# Antibody edits against Buchnera aphidicola TusC

Target, protein TusC: MNKIAFVFSHSPHGTSFGREGLDAIFGVSSILKKISLFFIGDGVLQLIKSYRSERILARNYTSAFSILSFYNIKNFYCCKSSLLERGLNFNTNFILNVNVLDSCVLRLKLVSYDAIINF

Starting antibody Fv, numbered sequentially along each chain: VH: EVQLLESGGGLVQPGGSLRLTCATSGFTDEFDLYSWVRQAPGKGLEWVSSYLEYIRKTYYADSVKGRFTISRDNSKSTLSLHMNSLRAEDSALYFCAKFTLPPSPDGEGLSWGQGTLVTVSS VL: DIQMTQSPSTLSASVGDRVTITCRASQSVSYYLAWYQQKPGKAPKLLIYTADDLGSGVPSRFSGSGSGTEFTLTISSLQPDDFATYYCQHYLQAPLTFGQGTKVEIK

In silico complex, binder last:
């Protein structure tokens, strides 16, 4: 197993990506050749900067995404139609440098991975 | 409250060594990023080295790589910078800094120490 | 490496003036940008983090804006205490480079 896709489909409110998600990614990172993060559905909302008060109230761990760049994890993808359905556009500045893909292109990319882990 | 206190600066000859320490009392978080930043007299701020607690990884500016070593001892709440093969261009005021990712529960973003002076001169 | 370029290098202003300092990154740093104030002989003080979040205890006349490659620090009404040197820094990834600084002087 060489390539794992981590798929985030839930909003930052109530998400498990925080400490548990980071621990999962880093727990396997030393044995994998490729790690990629995919944001689909409500998961695209995790890419939007949360303000100080929202982080405290929502127990939102999305600000910890900055750690990924320090460990050289940089393969980030986001579903274009998921953004549009939520009134966002692909010119939105996100907290990660994501590649915005059409759903069909994103689906083809996911097929290339050995495993897919959903959050 | 986070408090940062540097020590270990002084006068040293080129090629010499120094060990800087930074006492990091107060709240700590496993997502802390500890840094050394230096400022030569009359010059701007220059990042030197960082330690990211969560993954226990060290980072160095190209100008110091191979000569400087950053280390963290959580049991003693200290950050250290071991400086070897010192050069005249390493002369600066050295600051210890801490940044928490995400910000700490009390909203503190980044704390700086007062600095410790290193002078490399023959 | 991501290079940070500040402008202007020096700025002369009067008390009450609106002051704007810009910082440009050579490639996107998303929102991971901080602004610092430094007075002679003192440690830097955090003003803004995450591009536009105000640091603890920082007066509301300070504000930050921008994301990606273009960032601004604004002082809405300059006070005597605001004459200092200002630095931007990104913290997206190592190296955590600073801008060269902007000195704000009394006109």
């Amino acid at each position: 197993m060489n390539k794992i896709a981590f798929v985030f489909s839930h909003s930052p409110h109530g998400t498990s990506f925080g400490r548990e998600g980071l621990d999962a990614i880093f727990g396997v990172s030393s044995i994998l050749k490729k790690i990629s993060l995919f944001f689909i559905g409500d998961g695209v909302l995790q890419l939007i900067k949360s303000y100080r008060s929202e982080r405290i109230l929502a127990r939102n761990y999305t600000s910890a995404f900055s750690i990924l760049s320090f460990y050289n994890i940089k393969n980030f993808y986001c579903c274009k139609s998921s953004l549009l359905e939520r009134g966002l556009n692909f010119n939105t500045n996100f907290i990660l440098n994501v590649n915005v893909l059409d759903s069909c292109v994103l689906r083809l990319k996911l097929v290339s991975y050995d495993a897919i882990i959903n959050f | 409250e986070v408090q940062l206190l540097e020590s270990g600066g002084g006068l040293v000859q080129p090629g010499g060594s120094l060990r800087l320490t930074c006492a990091t009392s107060g709240f700590t978080d496993e997502f802390d990023l500890y840094s050394w930043v230096r400022q030569a007299p009359g010059k701007g701020l220059e990042w030197v080295s960082s330690y990211l607690e969560y993954i226990r990884k060290t980072y160095y500016a190209d100008s110091v790589k191979g000569r400087f070593t950053i280390s963290r001892d959580n049991s003693k709440s200290t950050l250290s910078l071991h400086m070897n093969s010192l050069r005249a261009e390493d002369s600066a005021l050295y600051f210890c800094a801490k940044f928490t990712l995400p910000p700490s529960p009390d909203g503190e973003g980044l704390s700086w120490g007062q600095g410790t002076l290193v002078t490399v001169s023959s | 490496d991501i290079q940070m370029t500040q402008s202007p290098s020096t700025l002369s202003a009067s008390v009450g003036d609106r002051v704007t300092i810009t910082c440009r990154a050579s490639q996107s740093v998303s929102y991971y940008l901080a602004w610092y104030q430094q007075k002679p002989g003192k440690a830097p003080k955090l003003l803004i983090y995450t591009a536009d979040d105000l640091g603890s205890g920082v007066p509301s006349r300070f504000s930050g804006s921008g994301s990606g490659t273009e960032f601004t620090l604004t002082i809405s009404s300059l006070q005597p205490d605001d004459f200092a040197t200002y630095y931007c820094q990104h913290y997206l990834q190592a190296p955590l480079t600073f801008g060269q600084g902007t000195k704000v002087e009394i006109k």

All structures and binding effects described here are computed, and none is measured.

## Around target F70 and R55

Would heavy-chain L52W + G107D + light-chain L92W be predicted to give a better binder? Heavy-chain L52 packs against target F70, G107 grazes target R52, and light-chain L92 rests on target S69.

No, a far worse one, with no reliable modelled pose. Two bulky tryptophans may crowd the interface, but no single edit can be blamed. The starting design remains the current lead.

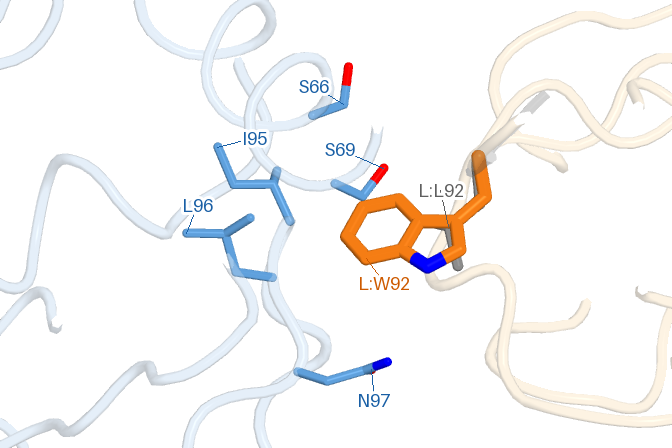
Light-chain L92W near target S66, S69 and I95, with the old side chain gray, the new one orange and target residues blue. In every panel, a dashed line is a polar contact in that particular model; only those that persist from model to model count as bonds in the text.

Might heavy-chain L52Y + light-chain Y49V + L54G be expected to bind more poorly? Heavy-chain L52 lies against target F70. Light-chain Y49 brushes target R52 and R55, and L54 brushes target R52.

Yes, much poorer binding is expected, and the pose is uncertain. Both mutants with an aromatic ring at heavy-chain 52 lose, which suggests limited room, although both carry other edits.

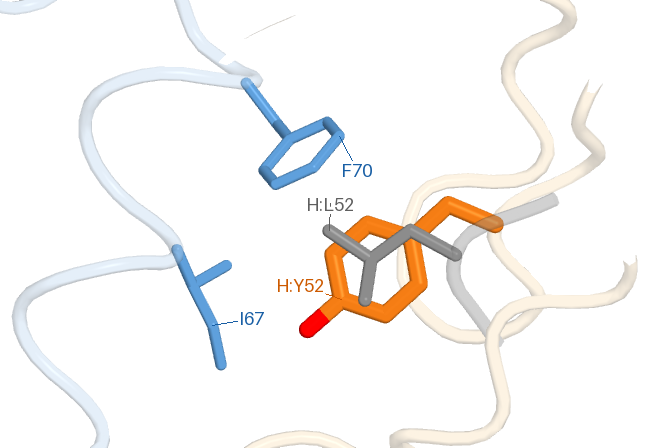
Heavy-chain L52Y beside target I67 and F70.

Does the antibody bind better in the model with heavy-chain P103S + light-chain S28T? P103, in CDR-H3, just reaches target R55, while S28 hydrogen-bonds to target N97.

No, worse, and its placement is unclear. Losing proline could loosen the loop, or threonine's extra methyl could disturb the hydrogen bond.

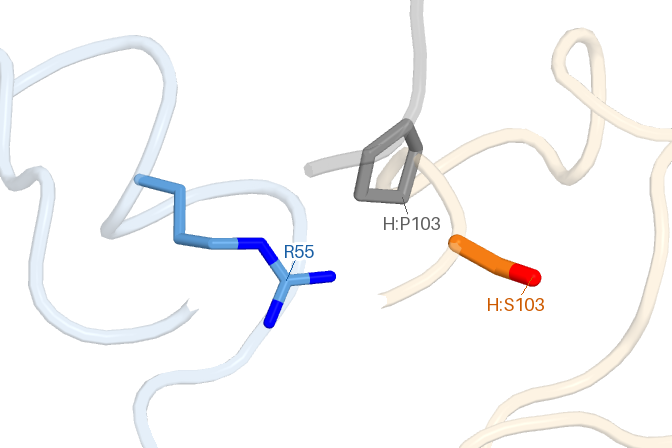
Heavy-chain P103S near target R55, overlaid on the current lead's pose.

Would light-chain Y49T + Y91K + L92P give a better predicted binder? Y49 skims target R52 and R55, Y91 skims target F70, and L92 packs against target S69.

No, a far worse one, lacking a dependable pose. The mutant removes two aromatic rings, puts a charge near a hydrophobic surface and constrains the CDR-L3 backbone. Any of these could be costly.

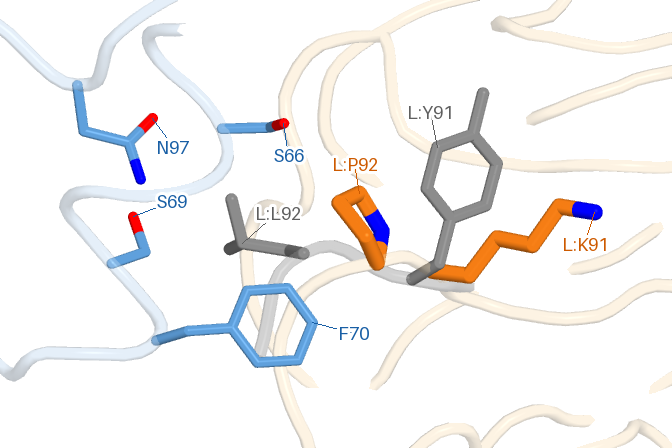
Light-chain L92P + Y91K near target S66, S69 and F70, overlaid on the current lead's pose.

## CDR-H3 and its neighbouring loops

Might heavy-chain L101H be expected to weaken binding? This CDR-H3 leucine makes only light contact with target S66 and I67.

Yes, poorer binding is expected, and the complex cannot be modelled with confidence. A rigid, polar ring probably fits here less well than leucine, so even a marginal contact residue can matter.

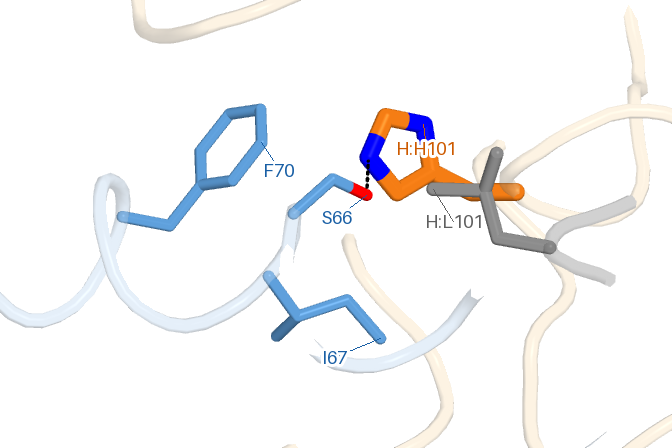
Heavy-chain L101H near target S66, I67 and F70.

Does predicted binding improve with light-chain D53Q + A94W + L96M? D53 forms salt bridges with target K49 and R55. A94 grazes target F70, and L96 packs against it.

No, it is much worse, with no trustworthy pose. Neutral glutamine cannot form salt bridges, and the other edits may disrupt the fit around target F70.

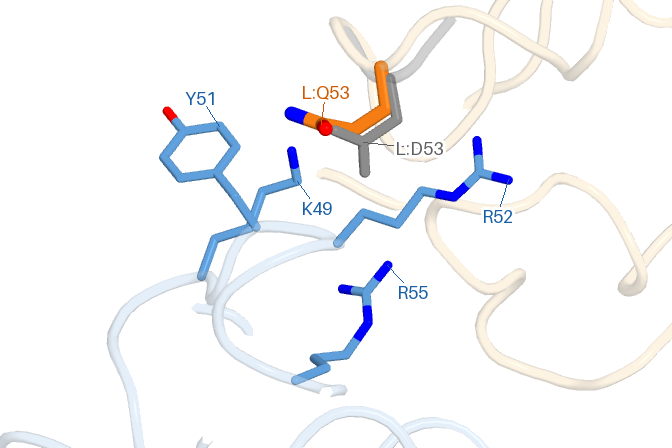
Light-chain D53Q near target K49, Y51, R52 and R55, overlaid on the current lead's pose.

Would heavy-chain K57R + P103K be expected to make a better binder? K57, in CDR-H2, brushes target F70 and Y71, and P103 brushes target R55.

No, a worse one, whose pose is unresolved. Lysine might be repelled by target R55, but serine at heavy-chain 103 also accompanies a loss, so giving up proline is a possible shared cause.

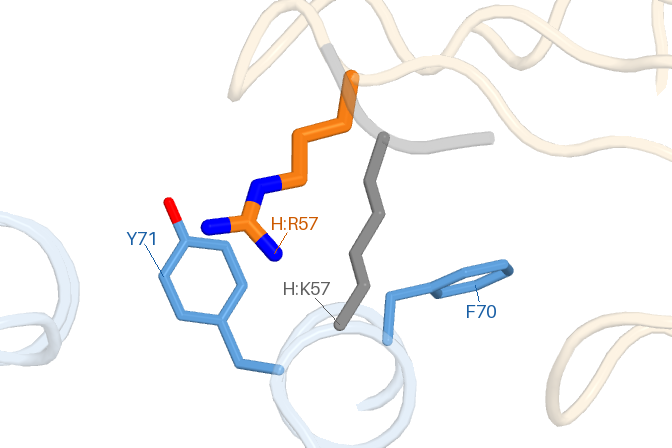
Heavy-chain K57R beside target F70 and Y71.

Might heavy-chain L33Y + I55Y + light-chain L92N be predicted to bind more poorly? Heavy-chain L33 packs against target F70, and I55 against target F26 and Y71. Light-chain L92 meets target S69.

Yes, far more poorly, and no convincing pose emerges. The tyrosines may be too large for this aromatic patch, while asparagine gives up a hydrophobic side chain.

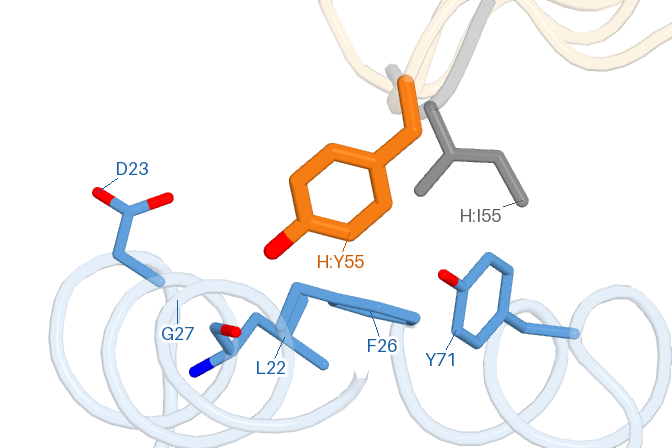
Heavy-chain I55Y near target L22, F26 and Y71, overlaid on the current lead's pose.

Is the antibody predicted to bind better with heavy-chain L101V? The leucine sits at the edge of contact with target S66 and I67.

No, worse, and the binding position is uncertain. Valine is hydrophobic but shorter. Since histidine also loses, the site seems to need leucine's reach and shape as well as its nonpolar character.

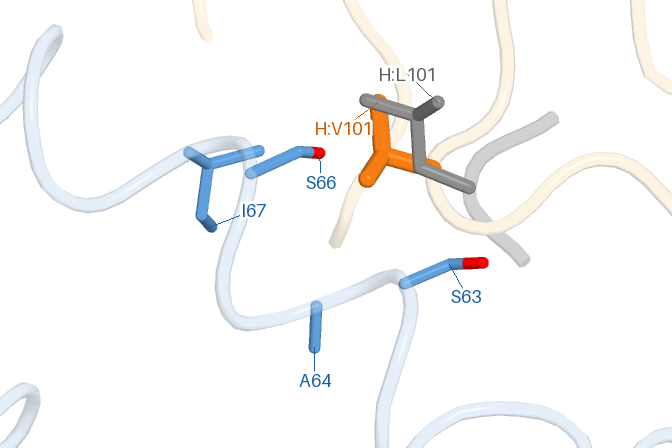
Heavy-chain L101V near target S63, A64, S66 and I67.

Would light-chain L92F give a better binder in the model? The CDR-L3 leucine lies against target S69.

No, a worse one, again without a secure pose. This mutant isolates the position. Tryptophan, proline and asparagine also appear here in losing combinations, so leucine's particular shape probably matters.

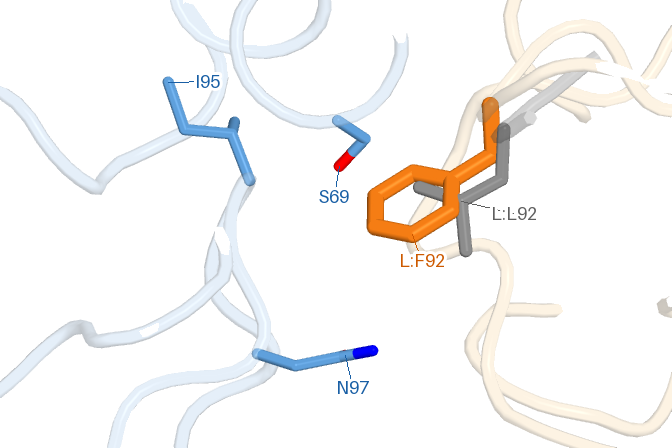
Light-chain L92F near target S69, I95 and N97.

## The light-chain contacts and the charged rim

Might heavy-chain K57F + light-chain Y31L + D53N be expected to bind more poorly? Heavy-chain K57 grazes target F70 and Y71. Light-chain Y31 packs against target K49, N93, F94 and I95 and hydrogen-bonds to the backbone of target N93. Light-chain D53 pairs with target K49 and R55.

Yes, much poorer binding is expected, and the pose is unreliable. As with D53Q, the lost negative charge is a plausible cause, though the other edits may contribute.

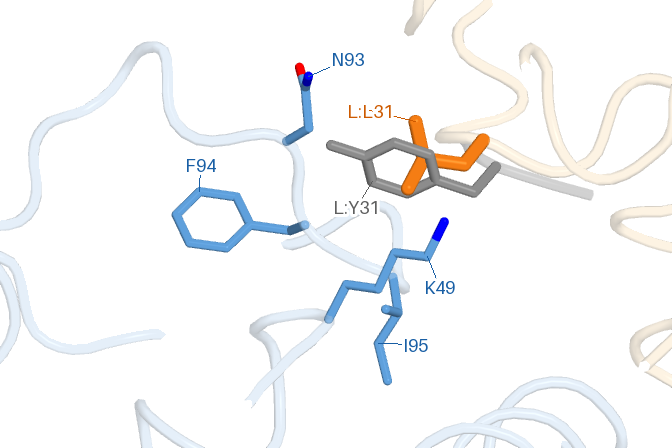
Light-chain Y31L beside target K49, N93, F94 and I95.

Does modelled binding improve with heavy-chain E30D + light-chain D53E + Q93D? Heavy-chain E30 forms a salt bridge with target R19, and light-chain D53 with target K49 and R55. Light-chain Q93 hydrogen-bonds to target K74.

Yes, it improves, and this mutant becomes the current lead. Heavy-chain D30 keeps its bridge, while light-chain E53 bridges only to target R55. Light-chain D93 gains a salt bridge with target K74 and packs against target S69. Heavy-chain F31 also picks up target Y61. The new charge pair may explain the gain, but it is not tested alone.

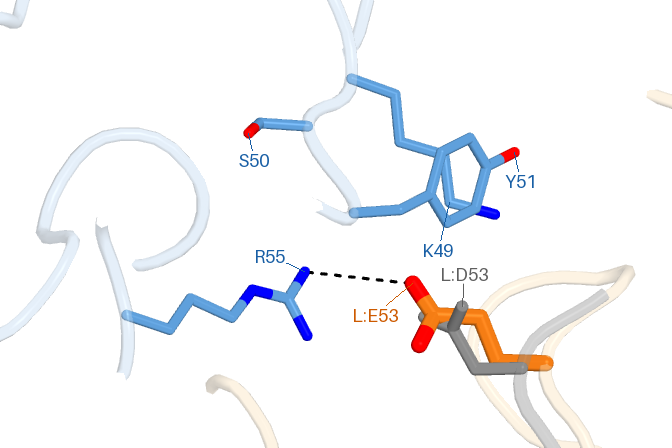
Light-chain D53E near target K49, S50, Y51 and R55.

Would heavy-chain T100D + light-chain S30A give a better predicted binder than this lead? T100 has no steady target contact, and S30 hydrogen-bonds to the backbone of target F94 and I95.

Yes, a better one, and both edits carry forward. Heavy-chain D100 still makes no steady contact, and light-chain A30 merely brushes target F94, I95 and N97. Light-chain T50 gains a hydrogen bond to target K49, while light-chain Y31 loses its bond to the backbone of target N93. Heavy-chain F31 loses target Y61, and heavy-chain D29 loses a salt bridge with target R59. These contacts do not explain the improvement.

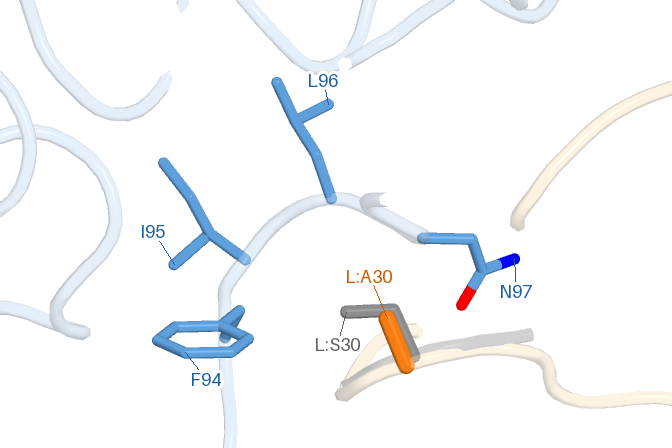
Light-chain S30A near target F94, I95, L96 and N97.

Might light-chain Y31I be expected to bind more poorly? In the current lead, this CDR-L1 tyrosine packs against target K49, N93, F94 and I95.

No; it should bind better, and it becomes the current lead. Isoleucine keeps only target K49 and I95. With the tyrosine's hydrogen bond already gone, a compact hydrophobic group may fit more easily. The similar Y31L comes with two other edits on a different background, so its loss need not conflict with this idea.

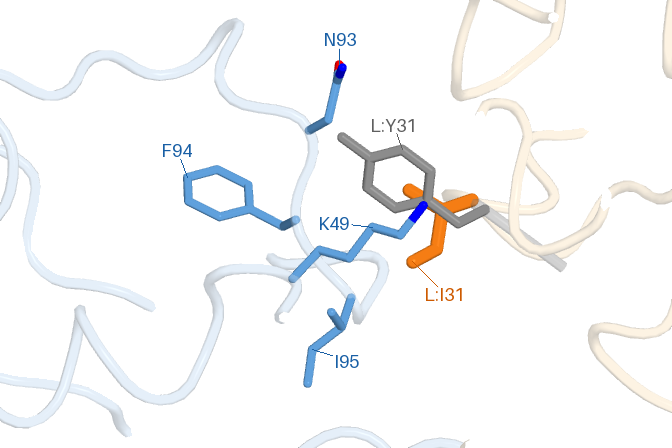
Light-chain Y31I beside target K49, N93, F94 and I95.

Does the antibody bind better in the model with light-chain D93V + A94Y? D93 packs against target S69 and forms a salt bridge with target K74, while A94 grazes target F70.

No, far worse, so the current lead stays. V93 keeps the packing but loses the salt bridge, and Y94 still only grazes target F70. The lost charge pair is a likely cause, although a large ring at light-chain 94 also accompanies the earlier loss with A94W.

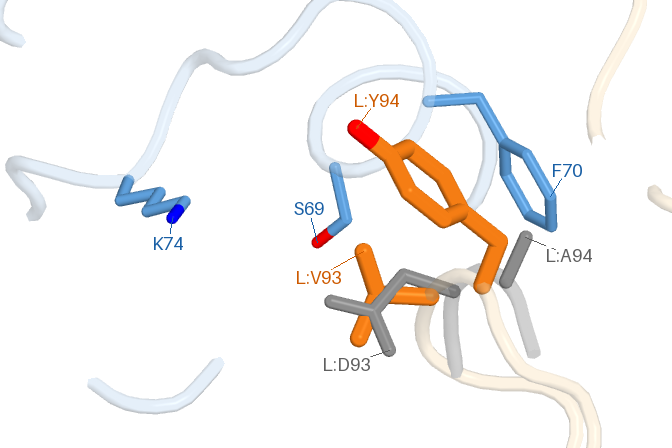
Light-chain D93V + A94Y near target S69, F70 and K74.

## The whole interface

The best design carries heavy-chain E30D + T100D and light-chain S30A + Y31I + D53E + Q93D. It is predicted to bind far better than the start, with a confidently modelled interface.

Final sequence: VH: EVQLLESGGGLVQPGGSLRLTCATSGFTDDFDLYSWVRQAPGKGLEWVSSYLEYIRKTYYADSVKGRFTISRDNSKSTLSLHMNSLRAEDSALYFCAKFDLPPSPDGEGLSWGQGTLVTVSS VL: DIQMTQSPSTLSASVGDRVTITCRASQSVAIYLAWYQQKPGKAPKLLIYTADELGSGVPSRFSGSGSGTEFTLTISSLQPDDFATYYCQHYLDAPLTFGQGTKVEIK

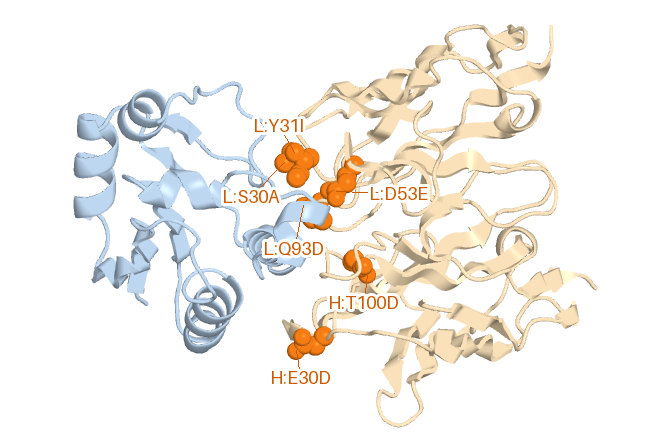
The final complex, with the target pale blue, the antibody pale orange and side chains that differ from the start as orange spheres.

The predictions favor a closely fitted hydrophobic centre. Target F70 is surrounded by heavy-chain L33, L52, I55 and L101 and light-chain L96, with heavy-chain Y59 hydrogen-bonding to its backbone. Heavy-chain F31 and Y54 cover target L22 and I67, and Y54 also hydrogen-bonds to target D23. Leucine is preferred at heavy-chain 101 and light-chain 92, where single edits test it directly.

Around that centre, they favor acidic partners for the target's basic residues. Heavy-chain D30 meets target R19, light-chain D93 meets target K74, and light-chain D52 meets target K49. In the final model, light-chain E53 reaches both target K49 and R55. Against target I95, compact isoleucine is preferred at light-chain 31, beside the packing and backbone hydrogen bond of light-chain Y32.

The predictions disfavor adding bulky rings around target F70 and S69, neutralizing light-chain 53 or 93, and replacing heavy-chain P103. Most of these cautions rest on combined edits, so they are less certain than the single-edit results.